# Minibinder variants against an SRPBCC domain-containing protein

The target is an SRPBCC domain-containing protein from *Arsenicicoccus dermatophilus*.

Target sequence: MPLVETGPVPGGVRIGWVLTADRHRVWEHLVRAETLPQWLGRLVSGSLDPGAELVIEHEPGHPCRSRVLDHSPAEFLHLTWQLPGEPVSQLDLSLEDRADRCLLVLRHEDLGDLAASYLPGWITHLSYFESSLTGAPLRGEHFWLLYATFQELTAC

Starting binder sequence: MEEEEEEELLELLKYLLRIIKDKPPEYFEKNGPSYTTEKITKIFLRNAKEIEEGKLIFTPPKVRRKN

All structures and binding effects described here are model predictions, not experimental findings.

## The helices and the C-terminal segment

In the L16R/R46Y variant, the predicted interaction with the target is greatly weakened. In the starting design, binder L16 packs on target F150, and binder R46 forms a salt bridge with target E152. The variant has no reliable pose, so its contacts are unknown. Placing a charge against an aromatic surface and removing an ion pair are both plausible costs.

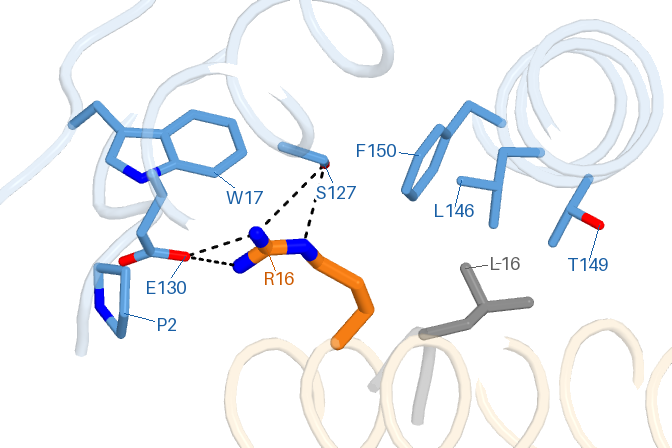
The L16R site with target W17, L146, T149 and F150; in close-ups, the old side chain is gray, the new one orange and target residues blue. Only one of the repeated predictions is pictured each time, with dashes for its possible hydrogen bonds; the description keeps to bonds found in a majority of the models.

In the P61Y/K62G variant, the modelled bond with the target is stronger than in the starting design. Binder P61 only grazes target Y147, whereas Y61 offers a broad ring that packs on target D113 and L114. Position 62 makes little contact before or after. The pose shifts, and the binder gains backbone hydrogen bonds from P60 to target S117 and from V63 to target Q151. Added packing and a more flexible loop may both contribute. This variant becomes the working design.

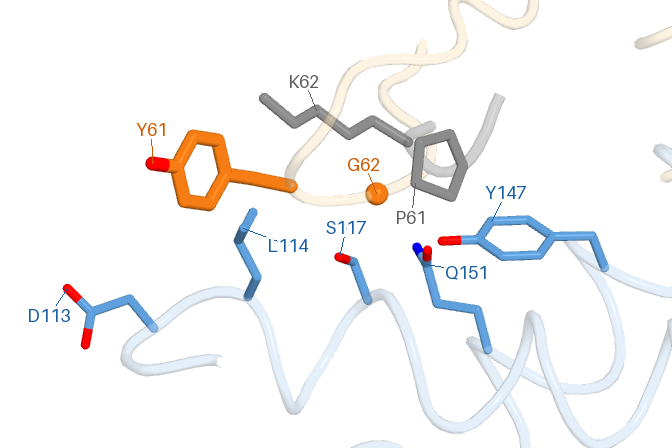
P61Y and K62G with target D113, L114, S117, Y147 and Q151, the old binder overlaid on the new pose.

The binder carrying I40Q and F58Y is predicted to underperform the working design. In helix 2, Q40 packs on target L153, which I40 hardly reaches, and in strand 1, Y58 packs on target W144 as F58 does. The pose shifts, and binder Y27 loses its hydrogen bond to the backbone of target V4. Both edits add polar groups beside hydrophobic residues, which may be unfavorable. Neither is kept.

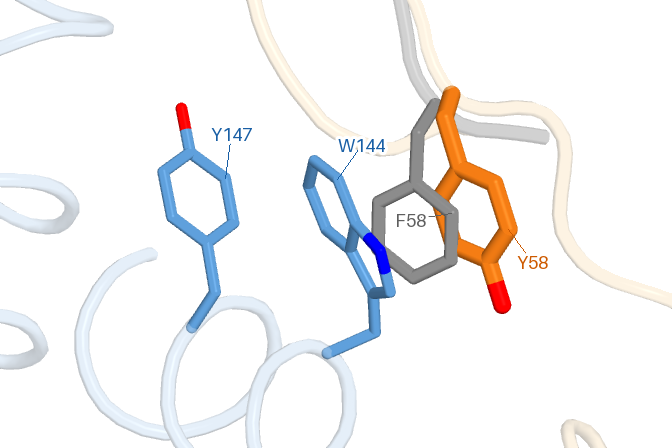
F58Y with target W144 and Y147.

In the L16H/Y35T/V63M variant, the predicted interaction is weakened, and the edits are dropped. H16 still meets target F150 but trades target T149 for P2 and W17. The short T35 loses the packing and backbone hydrogen bond that Y35 makes with target L153, while M63 keeps the hydrogen bond to target Q151 and reaches W144. As the pose shifts, binder E5 replaces E8 in pairing with target R139. The lost tyrosine contact is one of several possible causes.

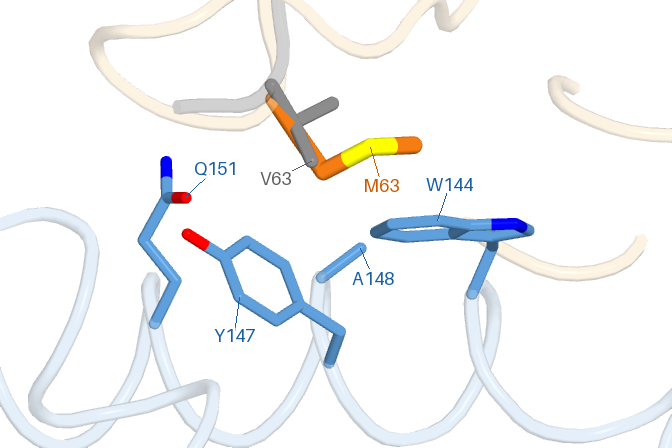
V63M with target W144, Y147, A148 and Q151.

## Hydrophobic faces of the helices and the connecting loop

In the L12K/L16F variant, the modelled bond is weaker than in the working design. Binder L12 in helix 1 lies against target L138, H142, L145 and L146. Of these, K12 keeps only L138, turning instead to a salt bridge with target E130 and a hydrogen bond with S131. F16 packs on target F150 in a shifted pose. The new polar contacts may not repay the lost hydrophobic packing, and the pair is set aside.

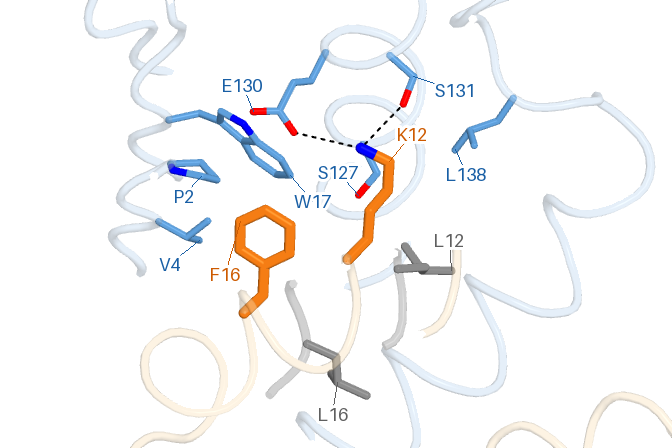
L12K and L16F with target W17, S127, E130, S131 and L138, the old binder overlaid on the new pose.

The binder carrying K30P and F44G is expected to bind far less well than the working design, which is retained. Loop position 30 has almost no target contact in either form. In helix 2, G44 gives up nearly all the packing of F44 on target L145, and binder I43 loses target T149. Glycine removes a large nonpolar surface and tends to destabilize helices, making it the likelier cause.

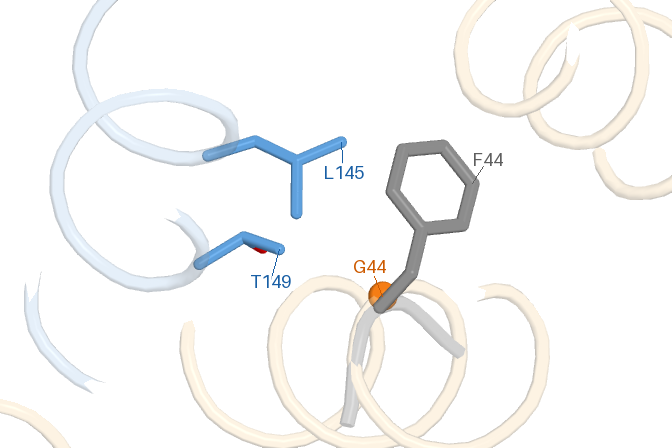
F44G with target L145 and T149.

In the L12D/R18F variant, the predicted interaction is weakened. D12 forms a hydrogen bond with target H142 but no longer packs on target L145 or L146. Also in helix 1, F18 stays against target P2 but cannot make the salt bridge of R18 with target E130. A short, charged side chain probably suits the leucine-rich patch poorly, although the lost ion pair may also matter. Neither edit is carried forward.

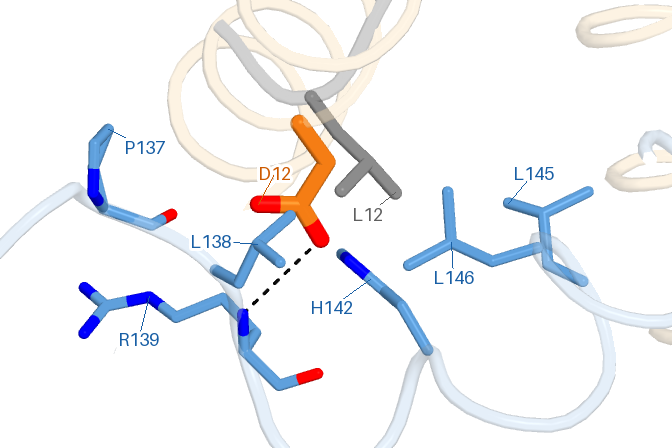
L12D with target L138, H142, L145 and L146.

In the E29L/A48V/P60D variant, the modelled bond is about as strong as in the working design, which stays unchanged. Loop residue L29 adds packing on target P8, T154 and A155 without evident net benefit. V48 meets target L145 as A48 does. D60 preserves the hydrogen bond to target S117, which runs through the binder backbone and so does not require proline.

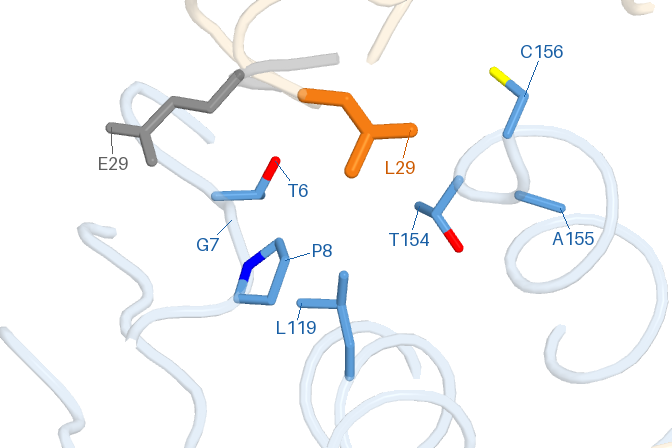
E29L with target P8, T154 and A155.

The binder carrying E29R, I43V and F44I is predicted to underperform the working design and is discarded. R29 reaches target C156, V43 still packs on target T149, E152 and L153, and I44 still packs on target L145. These largely preserved contacts do not explain the result. Smaller side chains in helix 2 may simply fill the interface less well.

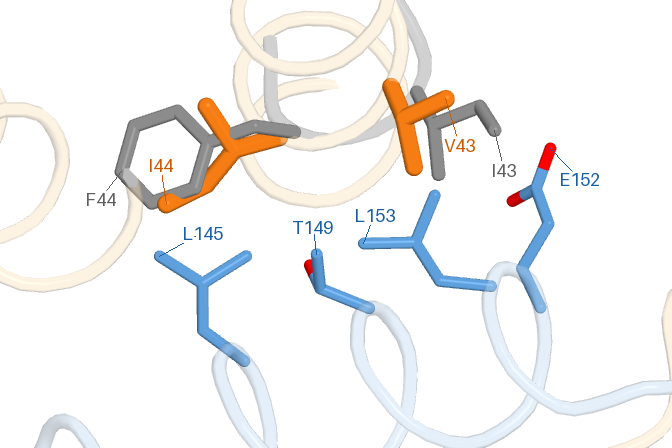
I43V and F44I with target L145, T149, E152 and L153.

In the F28L/F44Q variant, the predicted interaction is greatly weakened, and neither edit is kept. Binder F28 packs on target L3 and T6, whereas L28 lies against target L153 and T154. Binder K23 and Y27 also lose their hydrogen bonds to the target's N-terminal backbone. Q44 still touches target L145, but sets a polar amide against a leucine. Both a loosened loop and poorer hydrophobic packing could contribute.

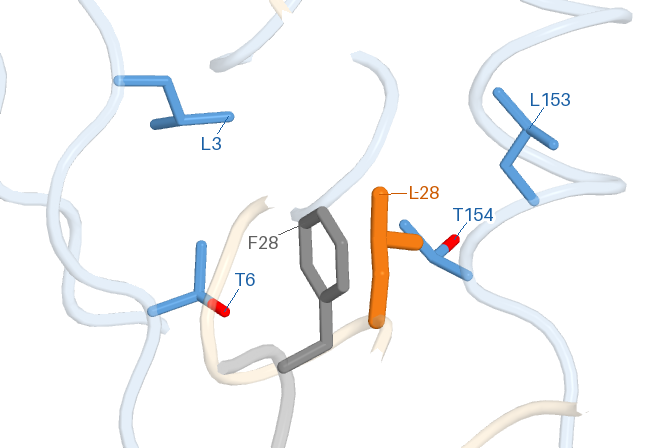
F28L with target L3, T6, L153 and T154.

## Helix 1 and the loops

In the L16F/D22K/K23F variant, the modelled bond is stronger than in the working design. F16 extends the packing of L16 on target T149 and F150 to L146 and L153. K22 meets target M1 and P2, where D22 has no stable contact. F23 exchanges the hydrogen bond of K23 to target L3 for packing on target V4, I123 and T154. Greater hydrophobic coverage appears to outweigh the loss of the salt bridge between binder R18 and target E130. L16F also occurs in the weaker L12K variant, so it does not guarantee a gain. All three edits enter the working design.

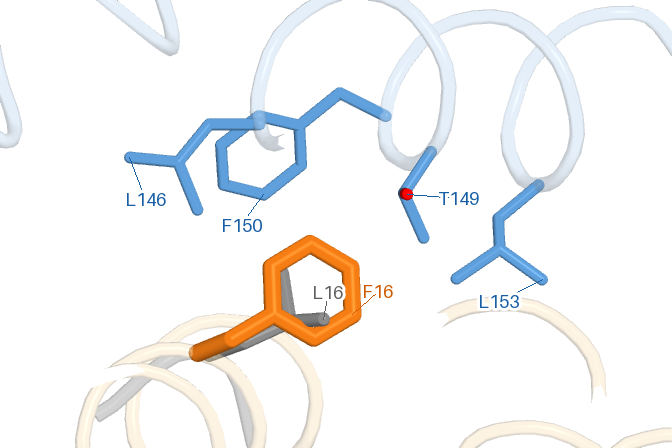
L16F with target L146, T149, F150 and L153.

The binder carrying F16Y and P60G is expected to bind less well than the working design, and is not retained. Y16 keeps the packing of F16 and adds hydrogen bonds to the backbone of target T149 and F150. G60 loses the hydrogen bond to target S117. Since aspartate at position 60 keeps that bond, glycine may make the loop too mobile. Burying the tyrosine hydroxyl could also carry a cost.

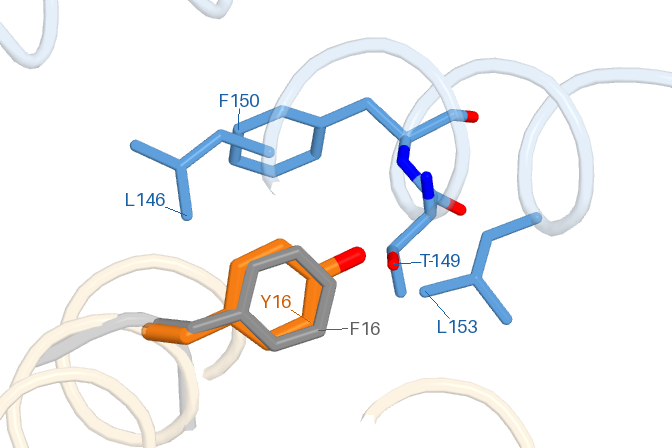
F16Y with target L146, T149, F150 and L153.

In the F23Y/Y35H variant, the predicted interaction is weakened, and both edits are dropped. Y23 retains target I123 but moves from target V4 and T154 to L3 and T6. H35 loses the packing of Y35 on target L153, as T35 does. This recurring loss suggests that position 35 benefits from the reach of tyrosine, although neither replacement is tested alone.

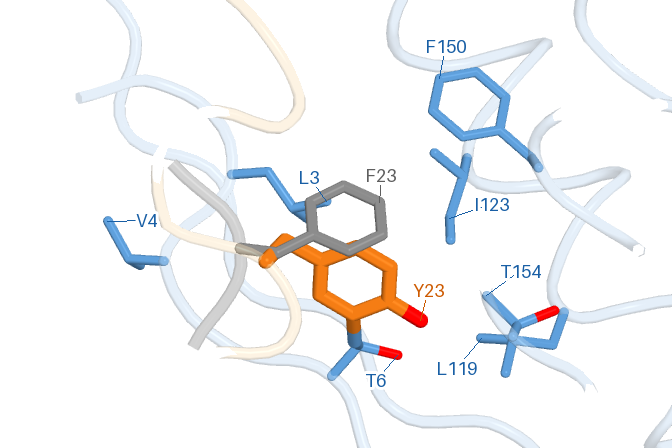
F23Y with target L3, V4, T6, I123 and T154.

In the R18Y/Y27S variant, the modelled bond is stronger than in the working design, and both edits are adopted. R18 by now has no stable target contact, whereas Y18 packs on target E130 and forms a hydrogen bond with it. Binder Y15 gives up E130 and engages target S131. S27 loses the packing of Y27 on target V4 and E5, while binder K22 gains a backbone-to-backbone hydrogen bond with target L3. The smaller serine may let the target's N-terminal segment settle against helix 1.

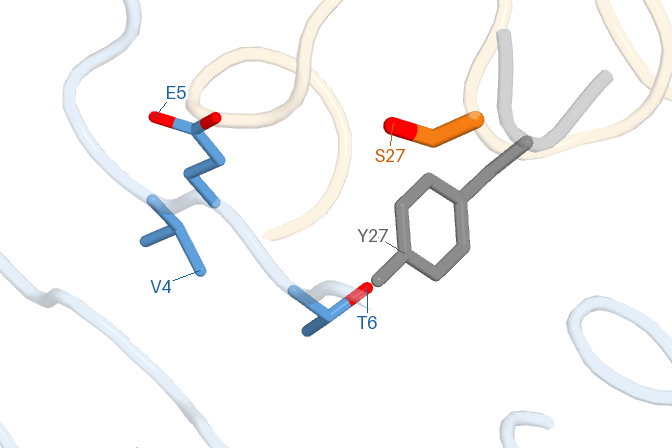
Y27S with target V4, E5 and T6.

The binder carrying E29M and T37I is predicted to roughly match the working design, which stays as it is. Neither loop position 29 nor helix 2 position 37 holds a target contact before or after. The added hydrophobic surface apparently has nothing to pack against.

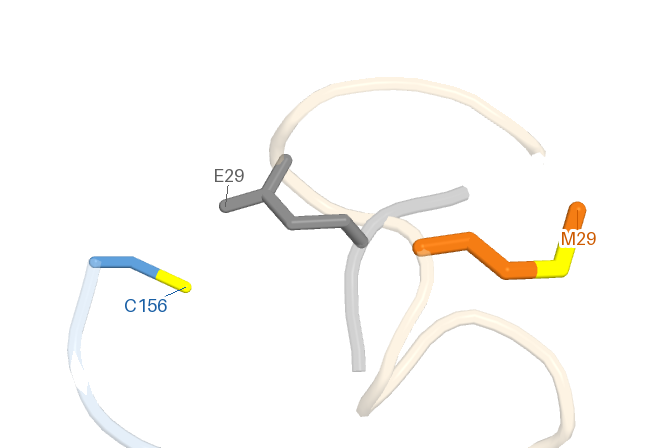
E29M with target C156.

## The helical faces and the short strands

In the L12F/P24I/R65H variant, the predicted interaction is greatly weakened, and the edits are rejected. F12 meets target L138, H142 and L146 as L12 does, but neighboring binder E8 loses target H142, which may reflect crowding. I24 keeps target P2 and adds E5. In strand 2, H65 loses the salt bridge of R65 with target E152. Histidine is shorter and mostly uncharged, so this loss is another plausible cause.

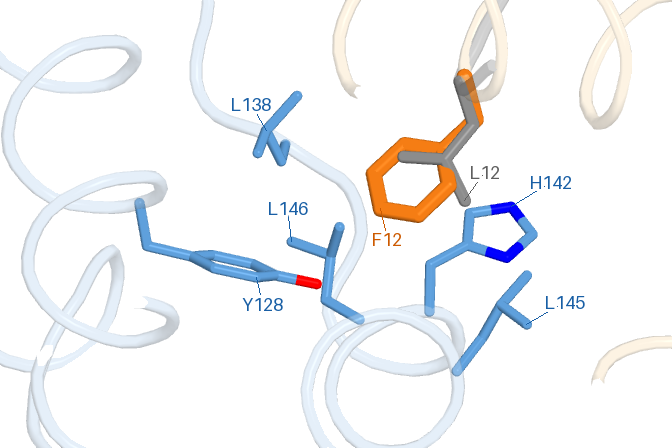
L12F with target L138, H142, L145 and L146.

In the I43V/P60F variant, the modelled bond is weaker than in the working design, and neither edit is kept. V43 still packs on target E152, but F60 only brushes target S117 and loses the backbone hydrogen bond. The pose shifts, and binder Y18 loses its hydrogen bond to target E130. The bulky ring may displace the loop, although I43V also appears in an earlier weaker variant.

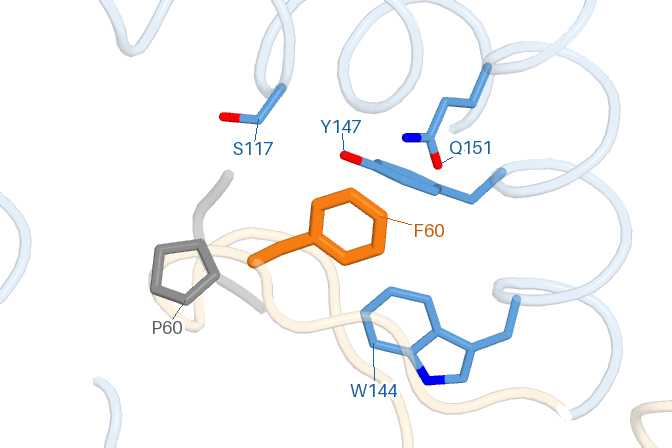
P60F with target S117, W144, Y147 and Q151.

The binder carrying L56I and R65L is expected to fall far short of the working design and is discarded. In strand 1, I56 loses the marginal contact of L56 with target A148. L65 cannot pair with target E152, and the binder adopts a different pose. Both replacements of R65 accompany large predicted losses, which suggests that its salt bridge helps position the strand.

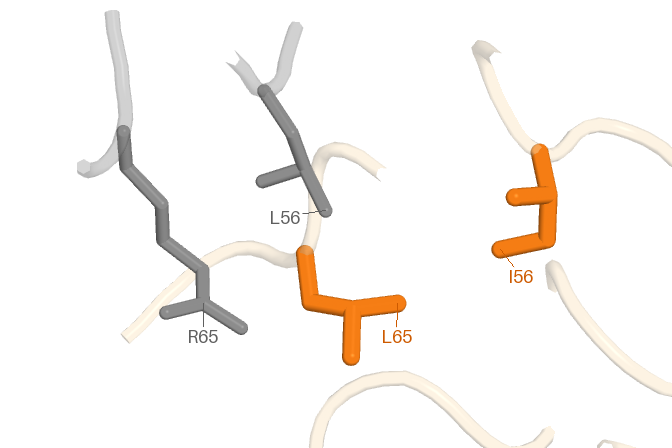
R65L and L56I, with the old binder overlaid on the new pose and no target residue near enough to draw.

In the Y18W/F44R/I51Q variant, the predicted interaction is greatly weakened, and no edit is retained. The pose is too uncertain to assign contacts. W18 lacks the hydroxyl that Y18 offers target E130, while R44 and Q51 replace nonpolar side chains that cover target L145. A charge and an amide probably suit that hydrophobic surface poorly.

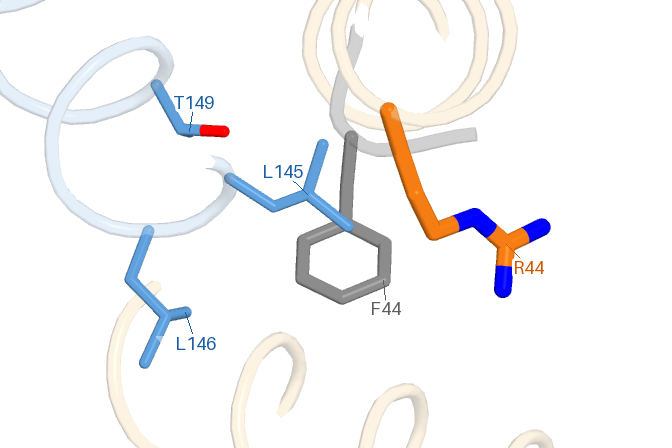
F44R with target L145, L146 and T149.

## The complete interface

The best design overall is the working design that results from R18Y/Y27S. It carries L16F, R18Y, D22K, K23F, Y27S, P61Y and K62G. Its modelled interface is confident, and its predicted binding is far better than that of the starting design.

Final binder sequence: MEEEEEEELLELLKYFLYIIKKFPPESFEKNGPSYTTEKITKIFLRNAKEIEEGKLIFTPYGVRRKN

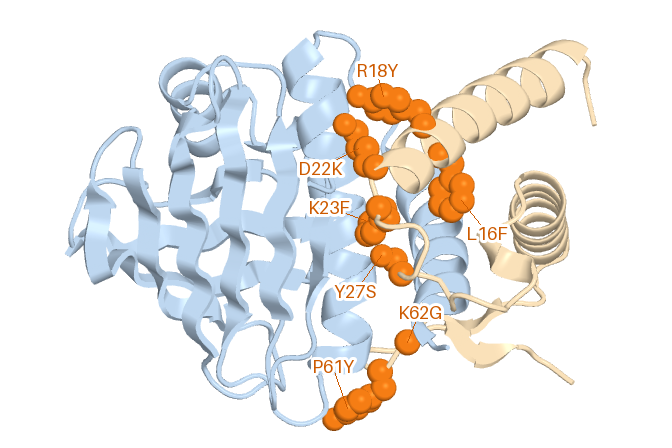
The whole final complex, with the target pale blue, the binder pale orange and side chains that differ from the start as orange spheres.

The predictions favor nonpolar coverage of the target helix that bears L145, L146, T149, F150 and L153. On the binder, this means leucine at 12, phenylalanine at 16 and 44, and isoleucine at 19, 20, 40, 43 and 51. Aromatic residues extend the interface, with binder F23 on target V4 and I123, F28 on L153 and T154, F58 on W144, and Y61 on D113 and L114.

Around this core, the favored polar contacts join binder Y15 to the backbone of target S127 and S131, binder Y18 and K22 to target E130, and binder E8 to target R139. Binder R46 and R65 supply positive charge to target E152. Backbone hydrogen bonds from binder K22, P60 and V63 secure the edges, while positions 29 and 37 appear to offer little.

Because every variant combines edits, these preferences remain inferences. The predictions argue against charged or polar side chains at binder positions 12, 16 and 44, extra bulk at 12, smaller residues at 35, 43 and 44, glycine or phenylalanine at 60, and loss of the arginine at 65.